Interviewer: A leucine near the target's C-terminus lies in a strand, flanked by glutamine and valine, with two glycines ending the chain. The target is an integron protein from Erythrobacteraceae, and the binder is an antibody Fv.

Target: MLASVWALALMAGPTTEAVPGNVPMVGRDGPEADACGGIGRVSGLYSPTGEAFLSVREEHDEYARETDRLPQGTLVWLCDAVEEWQGIVYASGEFQELGDCRVSSPVAVPEPYSGPCKSGWVLARNLQLVGG

Starting binder: VH: EVQLLESGGGLVQPGGSLRLSCAASGFRRSTLLESWVRQAPGKGLEWVSAIQWLNETIYYADSVKGRFTISRDNSKNTLYLQMNSLRAEDTAVYYCAKNSNRREYWGQGTLVTVSS VL: DIQMTQSPSSLSASVGDRVTITCRASQSVGGLLNWYQQKPGKAPKLLIYATSILASGVPSRFSGSGSGTDFTLTISSLQPEDFATYYCQQVYNDDPWTFGQGTKVEIK

How should we read what follows?

Designer: The structures and binding effects are all predictions, as none of these binders has been made or tested. Numbering runs sequentially along each chain. Binder residues are marked VH or VL, and the rest belong to the target, including that leucine, Leu129. Each trial is compared with the template, the best design so far.

Interviewer: What happens with VH Leu54Pro + VL Tyr92Ile, in CDR-H2 and CDR-L3?

Designer: The pair underperforms in silico. VH Leu54 rests against Leu78, Ala124 and Leu127, and the VL Tyr92 backbone hydrogen-bonds to Arg41, but the variant cannot be placed reliably. Proline may distort its loop, though either replacement could be responsible. The template stays.

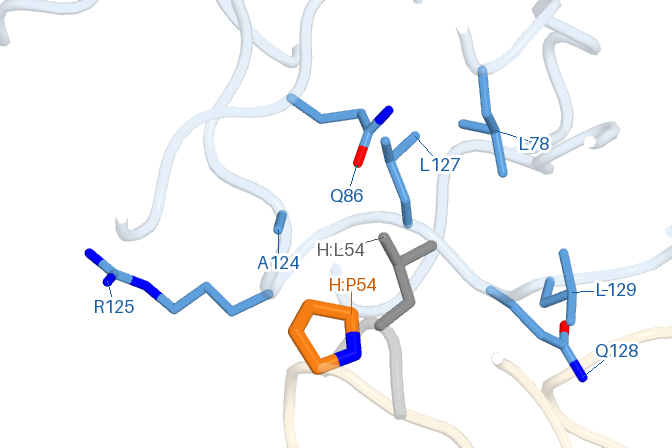
VH Leu54Pro is overlaid on the earlier pose near Leu78, Ala124 and Leu127, with the old side chain gray, the new one orange and target residues blue. These views use one predicted model apiece and draw its polar contacts as dashes; the description keeps to bonds found in a majority of the models.

Interviewer: And VH Arg29Phe, in CDR-H1?

Designer: It comes out ahead in the prediction and becomes the template. The arginine lies against Asp29, whereas the phenylalanine finds no lasting contact, and VH Leu54 leaves Ala124. These contacts don't explain the gain.

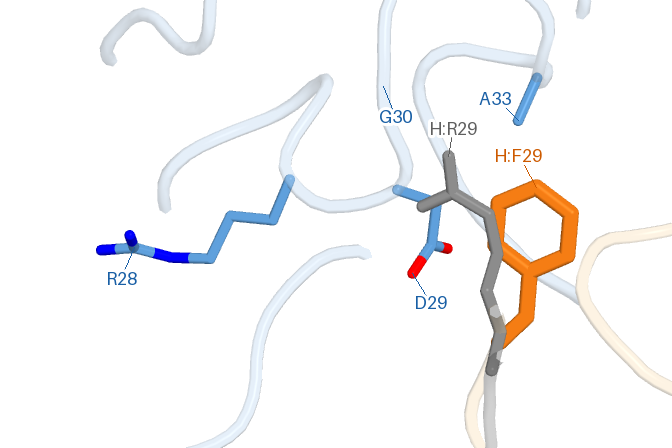
VH Arg29Phe is shown near Arg28, Asp29 and Gly30.

Interviewer: What about VL Asp94Pro, in CDR-L3?

Designer: That is expected to help, and it is kept. The aspartate, initially salt-bridged to Arg41, by now only grazes it and Gln128. Proline settles against Gln128, perhaps stiffening the loop. The binder shifts, bringing VH Leu54 onto Leu129 and giving VH Asn101 a hydrogen bond to the Cys36 backbone.

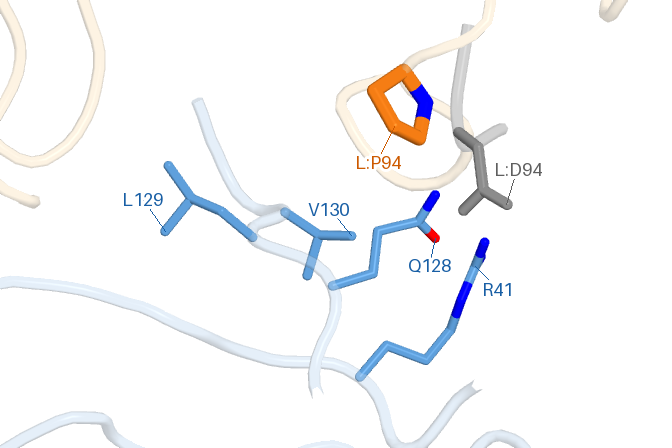
VL Asp94Pro is shown near Arg41 and Gln128, with the old binder overlaid on the new pose.

Interviewer: How does VL Asn34His fare, in CDR-L1?

Designer: It is less likely to bind, by the model, and is dropped. Both residues only brush Gly131 and Gly132. Elsewhere, VH Asn55 loses its hydrogen bond to the Leu127 backbone and VH Arg102 its salt bridge with Asp34, so the bulkier ring may disturb the fit indirectly.

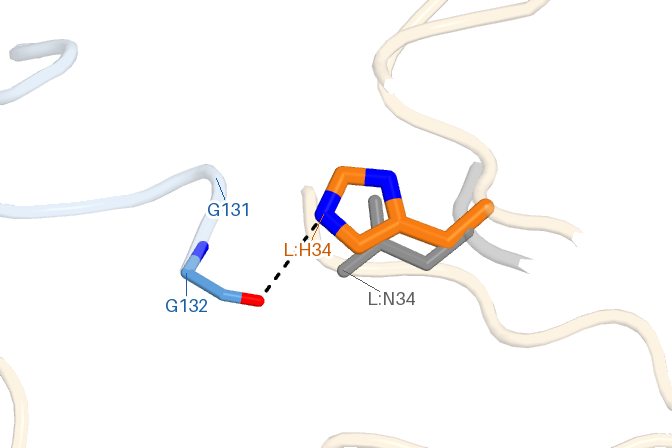
VL Asn34His is shown beside Gly131 and Gly132.

Interviewer: Take VH Leu33Arg + VL Val91Thr, in CDR-H1 and CDR-L3.

Designer: Together they outperform the template in silico and replace it. VH Arg33 keeps the leucine's contact with Leu129 but not Gly132. VL Thr91 trades the valine's hold on Gly131 and Gly132 for packing on Val130 and a hydrogen bond to its backbone, something a hydroxyl can offer. The pose moves too, bringing VL Ile53 onto Trp77. Neither replacement can be credited alone.

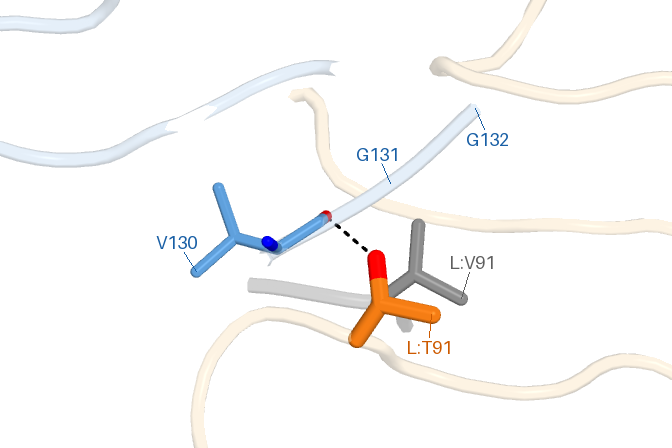
VL Val91Thr is shown with Val130, Gly131 and Gly132.

Interviewer: And VH Arg33Phe + VL Leu32Tyr, in CDR-H1 and CDR-L1?

Designer: They come out far behind in the prediction, so neither stays. VH Phe33 still meets Leu129, and VL Tyr32 adds Leu75 to the leucine's Val130 contact. But the binder shifts, and VH Leu32 and VH Gln52 both lose Leu129. One or both rings may be too bulky here.

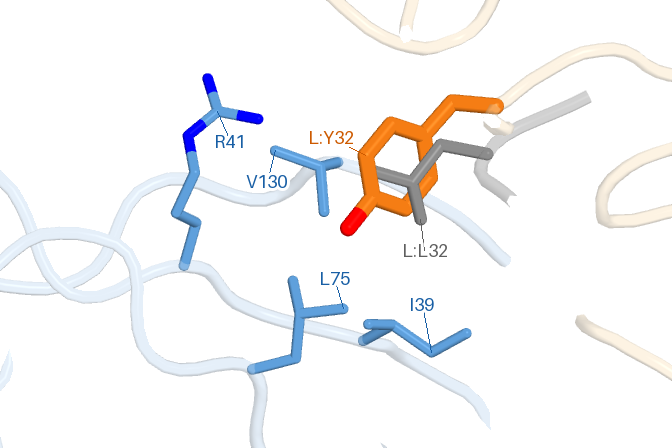
VL Leu32Tyr is shown near Leu75 and Val130.

Interviewer: What does VH Asn99Lys do, in CDR-H3?

Designer: The prediction is about level, so the template stands. Lysine keeps the asparagine's contact with Leu129, reaches Gly132 and hydrogen-bonds to the Gly37 backbone. VL Trp97 loses Val130, however, which may offset those additions.

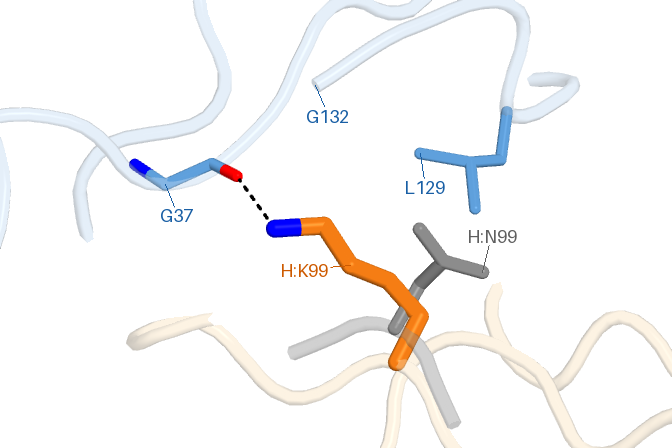
VH Asn99Lys is shown with Gly37, Leu129 and Gly132.

Interviewer: And VH Arg102Gly, in the same loop?

Designer: By the model, it is more likely to bind, and it joins the template. The arginine lies against Asp29 and bonds to it through its own backbone, while glycine merely skims Asp34 and Gly37. VH Leu54 gains Gln86, and VH Asn99 loses Leu129. Glycine may let the loop settle more easily, but the contacts give no clear reason.

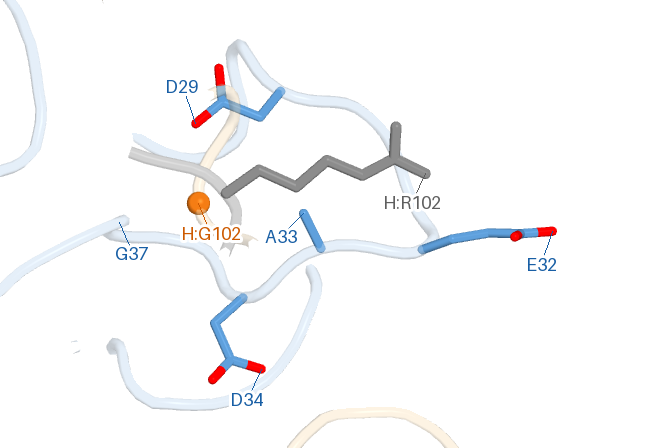
VH Arg102Gly is shown near Asp29, Asp34 and Gly37.

Interviewer: What of VL Leu32Met + VL Tyr49Asp, in CDR-L1 and the framework?

Designer: The pair is expected to hurt badly and is discarded. Methionine extends the leucine's reach from Val130 to Ile39 and Leu75. However, VL Tyr49 hydrogen-bonds to Asp34 and covers Ile39, Trp77 and Gly132, whereas aspartate hardly reaches even Gly132, and the pose shifts. Repulsion from Asp34 may contribute, though the effects aren't separated.

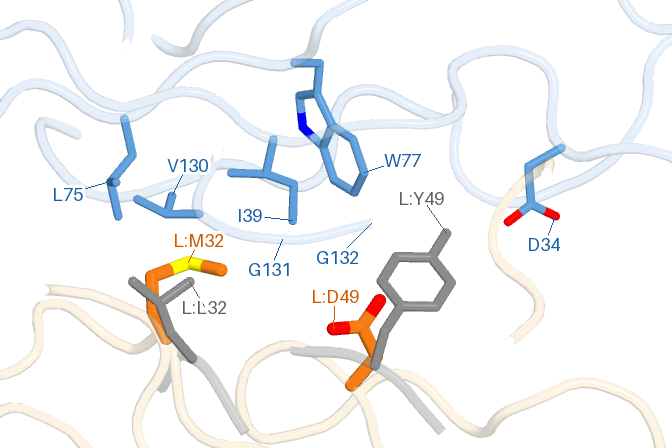
VL Leu32Met + VL Tyr49Asp are shown near Asp34, Ile39, Leu75, Trp77 and Val130.

Interviewer: And VL Tyr49Ser alone?

Designer: It underperforms in silico, so tyrosine stays. Serine keeps none of those contacts steadily. It has a hydroxyl and no charge, which suggests that the ring's reach and surface matter here.

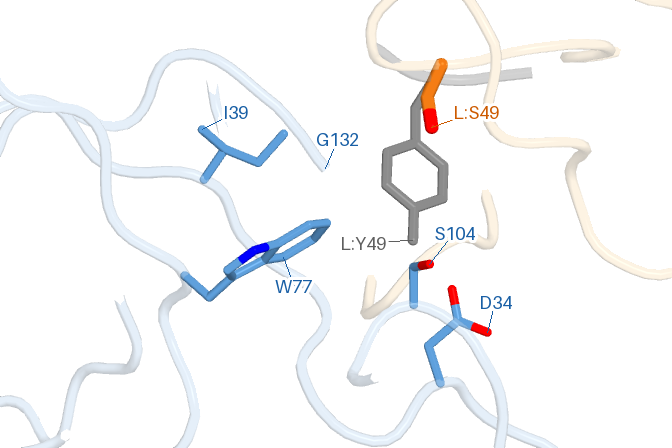
VL Tyr49Ser is shown near Asp34, Ile39 and Trp77.

Interviewer: How about VH Ser30Arg, in CDR-H1?

Designer: This one comes out ahead in the prediction and is carried forward. Serine has no stable partner, but arginine lies against Asp29 and forms a salt bridge, a plausible match for this acidic loop. VH Phe29 also gains Gly30 and Pro31, and VH Ser100 meets Gly37.

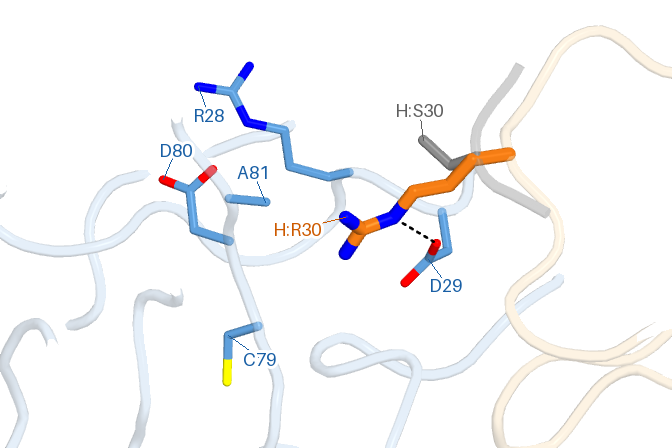
VH Ser30Arg is shown near Arg28 and Asp29, with the old binder overlaid on the new pose.

Interviewer: And VH Gln52Thr, in CDR-H2?

Designer: It makes little difference in silico and isn't adopted. Threonine still touches Leu129 but lacks the glutamine's hydrogen bond to that residue's backbone. CDR-H1 rearranges its contacts, with VH Thr31 bonding to Asp29, which may compensate.

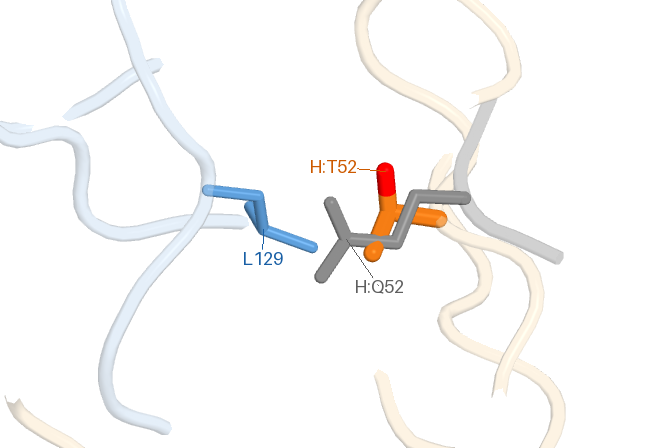
VH Gln52Thr is shown beside Leu129.

Interviewer: What about VH Leu54Phe + VL Thr91Trp, in CDR-H2 and CDR-L3?

Designer: That variant is far less likely to bind, by the model, and the template holds. VH Leu54 nestles among Gln86, Leu127, Gln128 and Leu129, while VL Thr91 now lies against Gly131, bonded backbone to backbone. With the rings, no dependable pose emerges. Crowding at either position could be the cause.

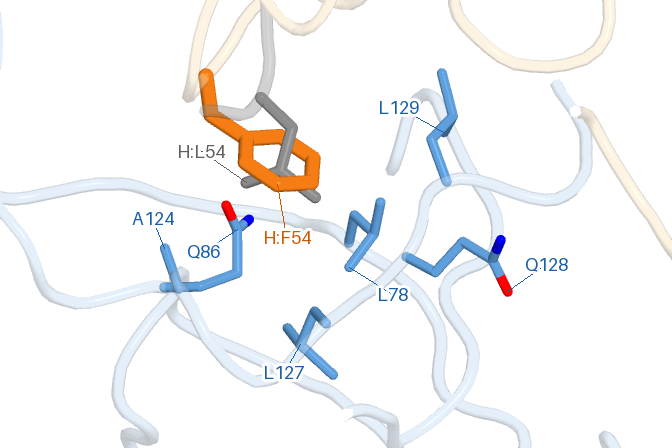
VH Leu54Phe is shown near Gln86, Leu127, Gln128 and Leu129.

Interviewer: And VH Tyr59Asp, in CDR-H2?

Designer: It is expected to hurt and is left out. Tyrosine hydrogen-bonds to Gln128, while aspartate, probably too short, holds no steady contact. VL Leu32 also loses Ile39.

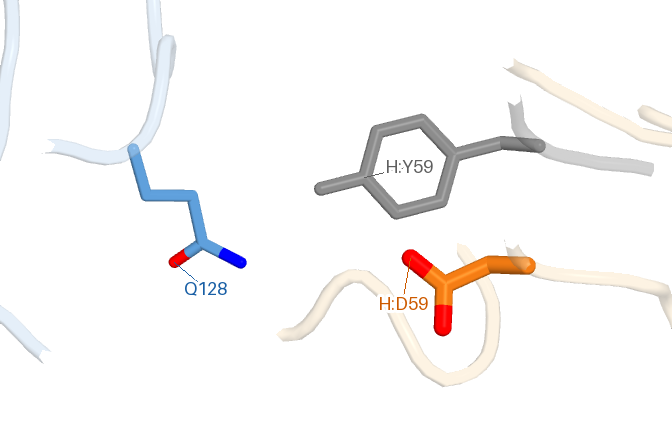
VH Tyr59Asp is shown beside Gln128.

Interviewer: Which design is best overall?

Designer: The one carrying VH Arg29Phe + VH Ser30Arg + VH Leu33Arg + VH Arg102Gly + VL Val91Thr + VL Asp94Pro. It comes out far ahead of the start in the prediction, with a confidently modelled interface.

Its sequence: VH: EVQLLESGGGLVQPGGSLRLSCAASGFRFRTLRESWVRQAPGKGLEWVSAIQWLNETIYYADSVKGRFTISRDNSKNTLYLQMNSLRAEDTAVYYCAKNSNGREYWGQGTLVTVSS VL: DIQMTQSPSSLSASVGDRVTITCRASQSVGGLLNWYQQKPGKAPKLLIYATSILASGVPSRFSGSGSGTDFTLTISSLQPEDFATYYCQQTYNPDPWTFGQGTKVEIK

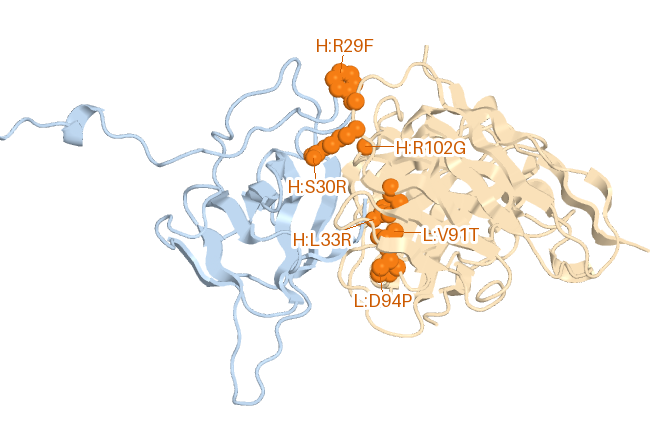
The whole final complex shows the target in pale blue, the binder in pale orange and side chains that differ from the start as orange spheres.

Interviewer: So what does this target want from a binder?

Designer: The predictions favor a close fit along Leu127 to Gly132. VH Leu54, VL Leu32 and VL Pro94 supply nonpolar packing there, while VH Arg33, VL Thr91 and VH Gln52 bond to exposed backbone, though threonine does about as well at VH 52. Tyrosine suits both VH 59, reaching Gln128, and VL 49, spanning Asp34 and Ile39.

Along the acidic loop, they favor arginine at VH 30 facing Asp29, phenylalanine beside it at VH 29, and glycine at VH 102, next to the backbone bonds of VH Asn101.

They argue against shortening either tyrosine or putting histidine at VL 34. Proline at VH 54 and large rings at VH 33, VH 54, VL 32 or VL 91 also look risky, although that evidence comes only from paired replacements.